# Editing a minibinder against a bacterial STAS domain protein

The target is a STAS domain-containing protein from bacteria.

Target sequence: MSTRPMEKSLAAPERLDLESRTAFRRAAGEVLDLLAEGAGRLVIDLSGTRSVDSAGLGALMLIQRKAAERRQTVCLRGANEELRFLLVLTKLDDLFELETGVS

Starting binder: SDEEREFRRILREYRRVLDEKRREAERRGNERGLRAVALLAAPLDFYSGGDRDILLLMRRVIAIAEAEQ

Backbone model:
Amino acid sequence: MSTRPMEKSLAAPERLDLESRTAFRRAAGEVLDLLAEGAGRLVIDLSGTRSVDSAGLGALMLIQRKAAERRQTVCLRGANEELRFLLVLTKLDDLFELETGVS
Amino acid sequence: SDEEREFRRILREYRRVLDEKRREAERRGNERGLRAVALLAAPLDFYSGGDRDILLLMRRVIAIAEAEQ
């Protein structure tokens, strides 16, 4: 049994929306599959993401659901002000670790 | 058809909740709130009952609104 990584980072697209959500969700799911169950941490790097709509938020929720089933943690790093407002409005900030730079 | 009927029911309620939030944001001059509602409303016409991601989001937003009442 090989040693599984404890943390991996994945860059989110510039626009996380209907066009990009499926590929992003698939990529995140593959990272979660590689991470250690019960301890693994996925960092979604949103520093290059300019917009997230309902499709993107839904994808983030499914990613978190898969992580929770595997007892893994998802961190959102570098979310812009607009996305942070959306996360609070939908209470999704309760489901993710949020990082606004060095934390 | 049961799955699609339930999806349409949830979508109608989600739109009602967003309309209420939009009106509140308009009354308060909350421009960020208006943009947030617009992002939450798009692109709903392209979803169907098999799209689990949007169903999760819609149900969450509806539940939040119900708790606020």

All structures and effects described here come from computation, not from experiments.

1. Q: What does L39->Y/F46->M do, at the end of the binder's second helix and in the following loop? A: Predicted affinity falls, and both edits are dropped. L39 lies against the target's D53, E82 and L86, whereas the larger tyrosine keeps L86 and trades the other two for S51. Methionine touches target L18 as phenylalanine did. The contacts point toward position 39, but neither edit is tested alone.

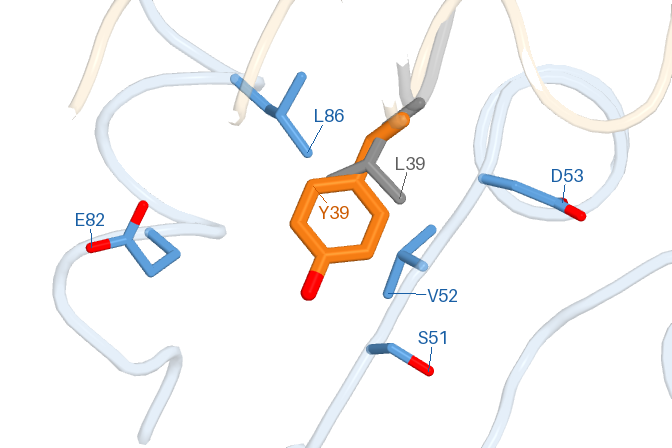
L39->Y near target S51, D53, E82 and L86, with the old side chain in gray, the new one in orange and target residues in blue. Each close-up shows one of several predicted models, with close polar atoms joined by dashes; the discussion ignores those that don't recur across predictions.

2. Q: How does R60->K, exchanging one positive side chain for another in the third helix, fare? A: It is predicted to be harmless, but with no clear gain the starting design stays. Arginine hydrogen-bonds to the backbone of target T90 and K91. Lysine gives up those bonds while resting against target M61, K91 and L92, which suggests the bonds are dispensable.

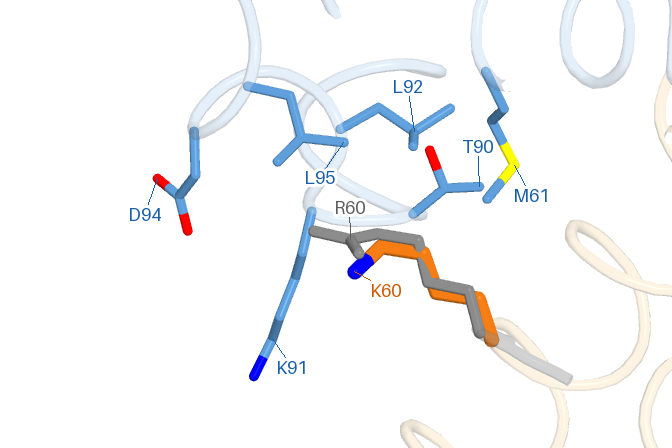
R60->K beside target M61, T90, K91 and L92.

3. Q: What happens when L56->A shortens a side chain in the third helix? A: The result is a poorer predicted binder, so leucine stays. L56 spans the target's M61, L62 and R65, while alanine only grazes M61. The likely cost is leaving a largely hydrophobic patch uncovered.

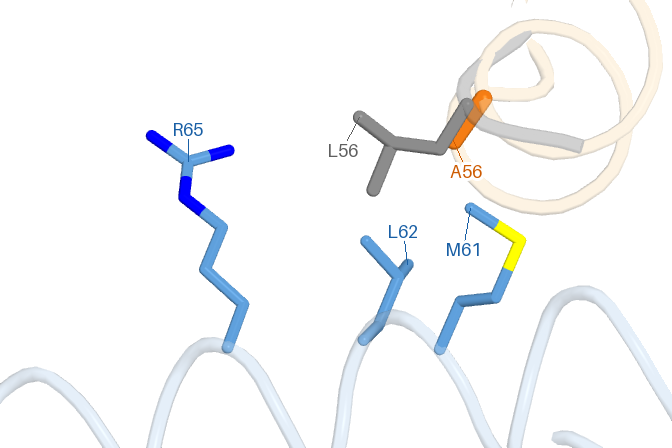
L56->A with target M61, L62 and R65.

4. Q: Does Y47->H, a smaller ring in the binder's loop, make a difference? A: Predicted affinity hardly moves, and the edit is not kept. Tyrosine touches target L18 and A55 and hydrogen-bonds to the A55 backbone. Histidine has no consistent partner, so those contacts seem to contribute little in this design.

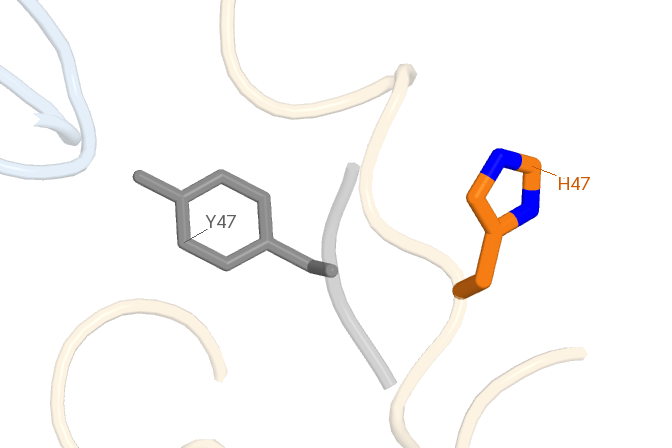
Y47->H, with the old binder overlaid on the new pose and no target residue near enough to draw.

5. Q: What comes of reversing a charge at the start of the third helix with R52->E? A: Predicted affinity rises, making this the best design so far. The binder's arginine sat close to target R65, positive against positive. Glutamate forms a salt bridge with R65 and also leans on target L62. Turning a repulsion into an attraction probably explains the gain.

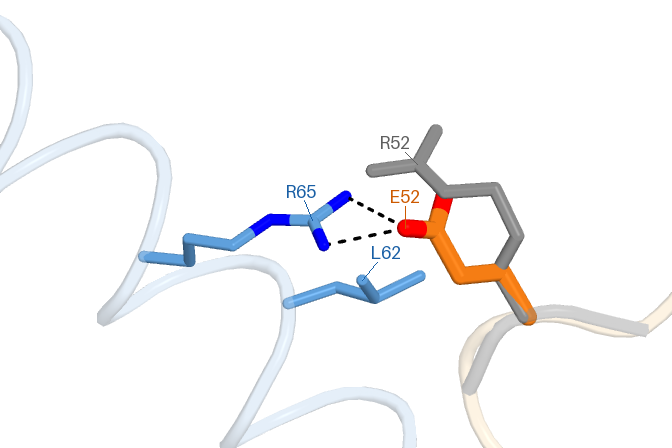
R52->E next to target L62 and R65.

6. Q: With E52 in place, how does the binder take L57->F in its third helix? A: The edit is predicted to be harmful and is set aside. Leucine touches the target's L57 and M61, and the ring extends this to S54, G58 and T90. Meanwhile, binder L39 loses its packing against target D53, E82 and L86. Fitting the ring may therefore disturb another part of the interface.

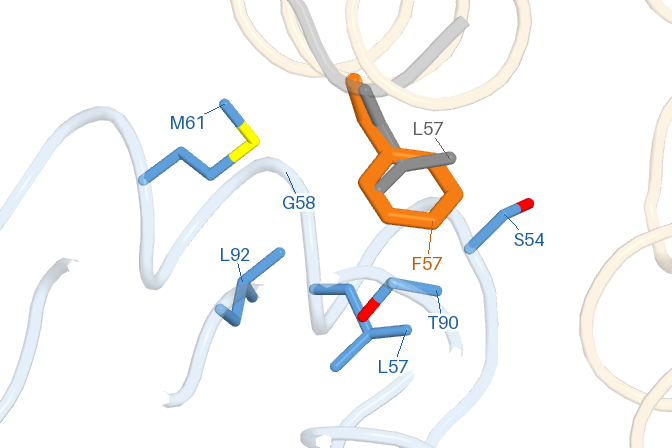
Binder L57->F among target S54, L57, G58, M61 and T90.

7. Q: What is the effect of D53->L, which makes an acidic position in the binder's third helix hydrophobic? A: It is predicted to be severely damaging, and aspartate stays. Aspartate forms salt bridges with target R21 and R25 while lying against G58 and L62. Leucine touches all four, plus A59, but cannot pair with a charge. A bulkier, oily group seems ill suited to this spot beside two arginines.

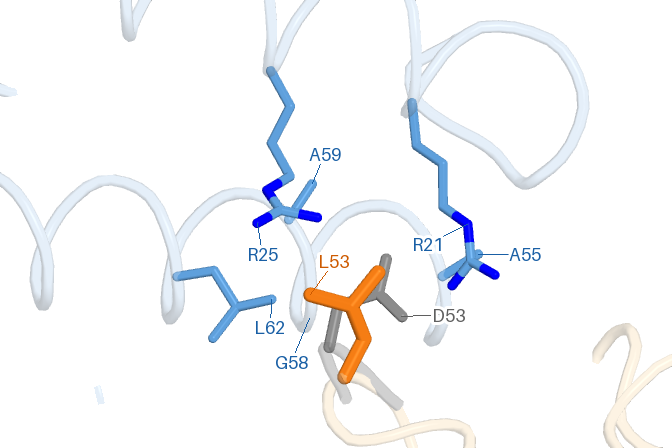
Binder D53->L facing target R21, R25, G58, A59 and L62.

8. Q: How does the binder's loop respond to P43->V? A: Predicted affinity falls sharply, so the edit is discarded. Proline rests on target L18, but with valine the binder cannot be placed reliably, leaving no contacts to explain the loss. One possibility is that valine, which branches close to the backbone, favors a different loop shape.

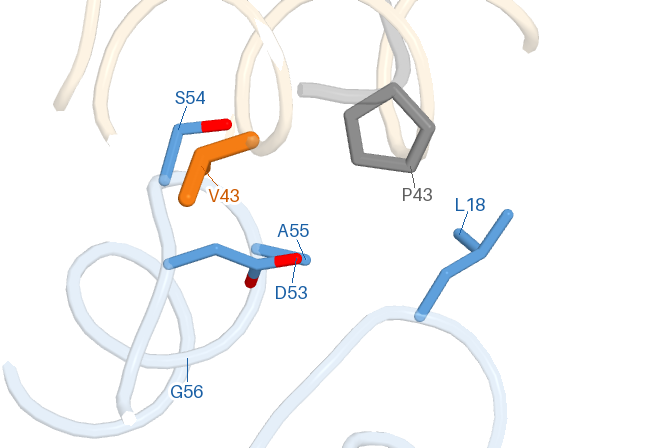
P43->V overlaid on the earlier design's pose, near target L18, D53, S54 and A55.

9. Q: What about L57->F/R60->H, one turn apart on the binder's third helix? A: The pair is predicted to be advantageous and joins E52 in the best design so far. F57 again reaches target S54, G58 and T90 as well as L57 and M61. H60 retains arginine's contacts with target M61 and L92 and its hydrogen bond to the T90 backbone, but lets go of K91. Binder L39 now holds on to target L86. Since L57->F alone fared worse in round 6, histidine changes how the ring is received, perhaps by leaving it more room. R60->H alone is untested.

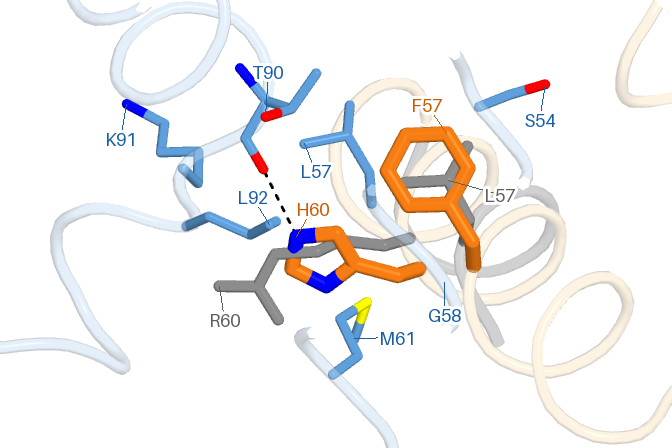
Binder L57->F/R60->H with target S54, L57, M61, T90, K91 and L92.

10. Q: Near the binder's C-terminus, what does E68->Y do? A: It gives a poorer predicted binder and is not adopted. Glutamate only brushes target K91. Tyrosine lies against that lysine, but binder I64 loses contact with target T90. That loss, or the removal of a negative charge near K91, may outweigh the added packing.

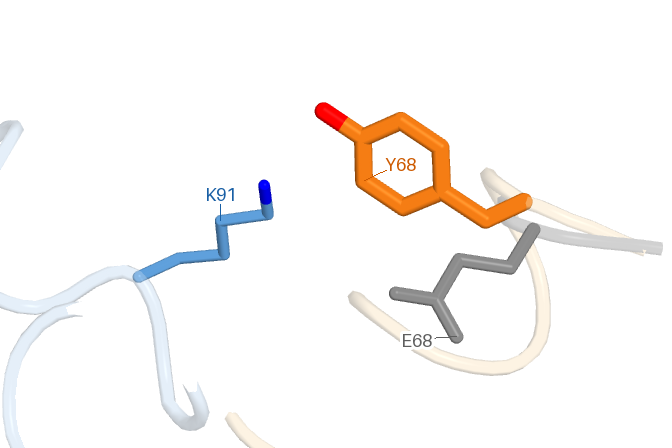
E68->Y beside target K91.

11. Q: How does P43->D/I64->V, in the loop and third helix, turn out? A: It is predicted to be tolerated, and the best design so far is unchanged. Aspartate loses proline's contacts with target L18 and D53, while the shorter valine keeps target K91 but not T90. Elsewhere, binder Y14 gains a hydrogen bond to target S54. Gains and losses may cancel, though the two edits cannot be separated.

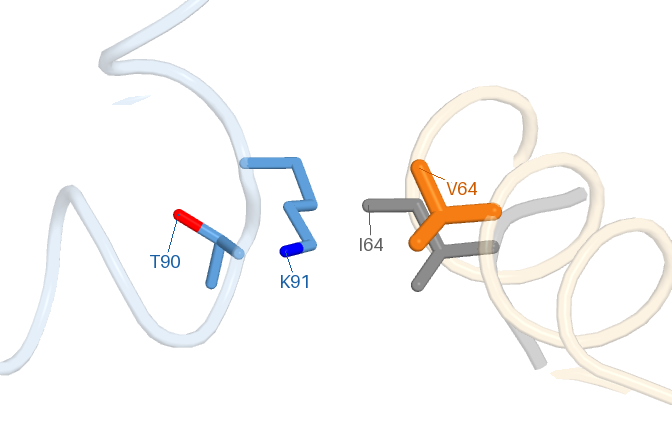
I64->V near target T90 and K91.

12. Q: What follows from L40->V/D51->F, in the second helix and the loop? A: Predicted affinity drops, and neither edit is carried forward. L40 touches target S54, L86 and T90 and makes a backbone hydrogen bond to S54, whereas valine reaches only L86. Phenylalanine replaces D51's salt bridge to target R21 with packing on L18 and R21. Either the lost reach or the lost charge pair could be responsible.

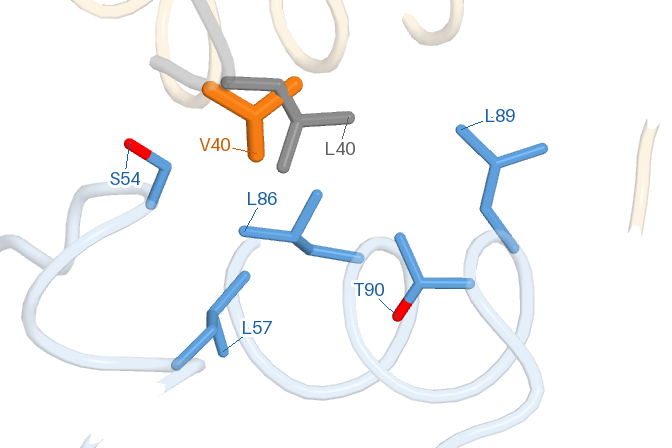
L40->V with target S54, L86 and T90.

13. Q: What if D53->G removes this binder side chain altogether? A: The edit is predicted to be harmless, though it is not kept. The salt bridges to target R21 and R25 vanish, and glycine scarcely reaches G58 and L62. This puts round 7 in a new light: the charge appears dispensable, so leucine's trouble more likely came from its hydrophobic bulk.

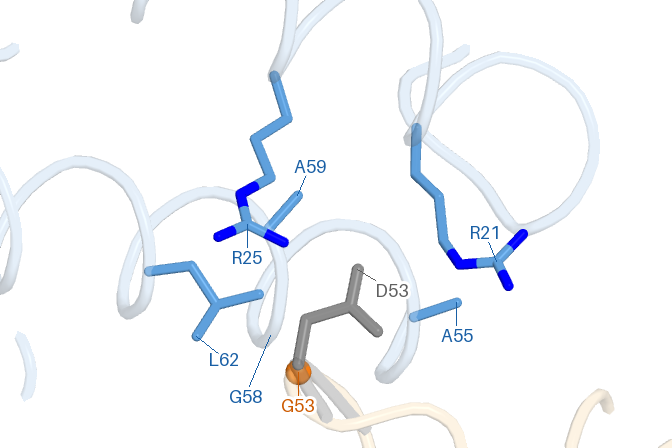
Binder D53->G opposite target R21, R25, G58 and L62.

14. Q: Does Y47->W, a larger ring in the loop, change anything? A: It is predicted to be damaging, so tyrosine remains. At this stage Y47 hydrogen-bonds to target S54. Tryptophan finds no lasting contact, and binder P43 slips off target L18. Histidine also lost its contacts in round 4 with no clear penalty, so tryptophan's size may be the problem.

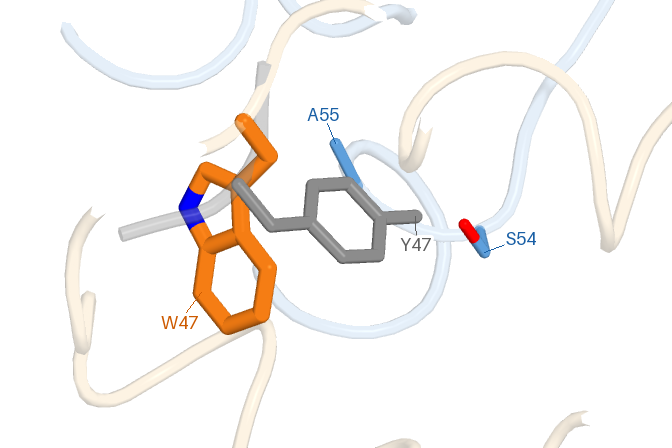
Y47->W near target S54 and A55.

15. Q: How does I54->L/L56->A play out in the third helix? A: The variant is a poorer predicted binder and is left behind. Position 54 shifts from target A55 to S54, while alanine at 56 keeps target L62 but loses M61. L56->A was unfavorable alone in round 3, which makes it the likelier cause. The effect of I54->L remains unknown.

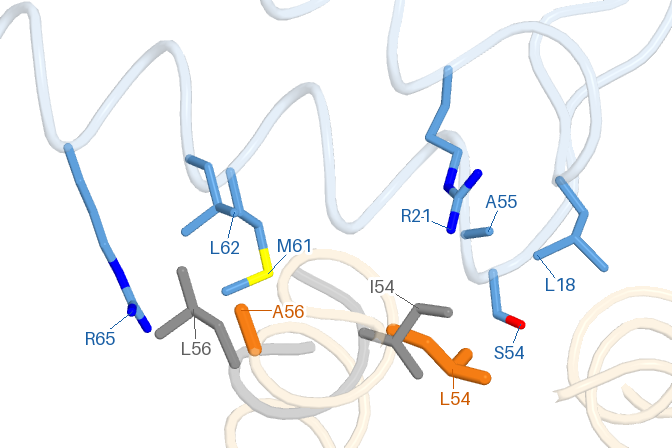
I54->L/L56->A with target S54, A55, M61 and L62.

16. Q: What does a small, neutral, polar residue do in the loop, with P43->N? A: The edit is predicted to be helpful and enters the best design so far. Proline lay against target L18 and D53, whereas asparagine hydrogen-bonds to that aspartate. Binder Y47 moves its hydrogen bond from target S54 to the L18 backbone, and binder Y14 now touches and bonds to S54. Asparagine's amide can donate a hydrogen bond to the target's acid, which may be its advantage over the valine and aspartate tried earlier.

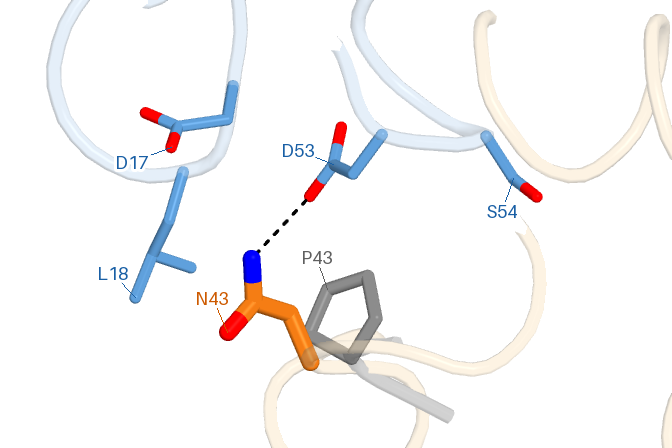
P43->N beside target D17, L18, D53 and S54.

17. Q: What is the result of Y14->S/D53->Y, in the binder's first and third helices? A: Predicted affinity falls steeply, and both edits are rejected. Serine loses Y14's packing and hydrogen bond with target S54. Tyrosine at 53 gives up the salt bridge to target R21 and spreads across R21, R25, A55, G58, A59 and L62, while binder Y47 comes away from target L18 and R21. Excess bulk at 53 would fit rounds 7 and 13, but Y14->S may share the blame.

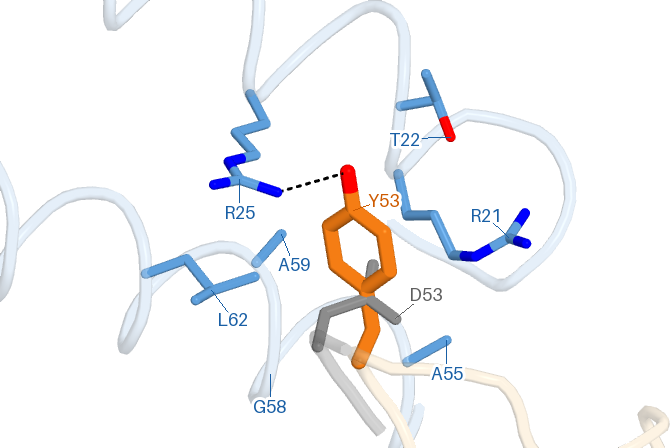
Binder D53->Y among target R21, R25, A55, G58, A59 and L62.

The best design overall carries P43->N/R52->E/L57->F/R60->H. It is a far better predicted binder than the starting design, and its interface is modelled with confidence.

Final binder: SDEEREFRRILREYRRVLDEKRREAERRGNERGLRAVALLAANLDFYSGGDEDILLFMRHVIAIAEAEQ

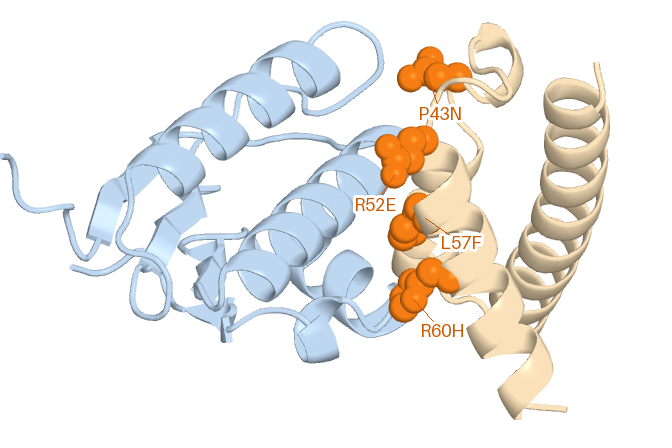
The whole final complex, with the target in pale blue, the binder in pale orange and the side chains that differ from the start as orange spheres.

Against this target, the predictions favor a hydrophobic center bordered by matching charges and hydrogen bonds. The binder's third helix carries much of that center. L56 covers target M61 and L62, F57 lies among target L57, G58, M61, T90 and L92, and H60 bonds to the backbone of target T90. The ring at 57 is favored with histidine at 60, but not with arginine. On the second helix, binder A36, L39 and L40 cover target F85, L86 and T90, and the paired edits that replaced either leucine lowered predicted affinity.

Around this center, the predictions favor an acid at binder position 52, facing target R65. Binder D51 and D53 both pair with target R21, although at 53 a small side chain appears to matter more than a charged one. In the loop, asparagine at 43 suits the target's D53, with binder Y14 and Y47 adding hydrogen bonds nearby.

The binder choices to avoid, by the same predictions, are a positive charge at 52, bulky side chains at 53, alanine at 56, valine at 43, tryptophan at 47 and tyrosine at 68. Several larger residues touch more of the target yet lower predicted affinity, so each new contact is best weighed against what the rest of the interface gives up.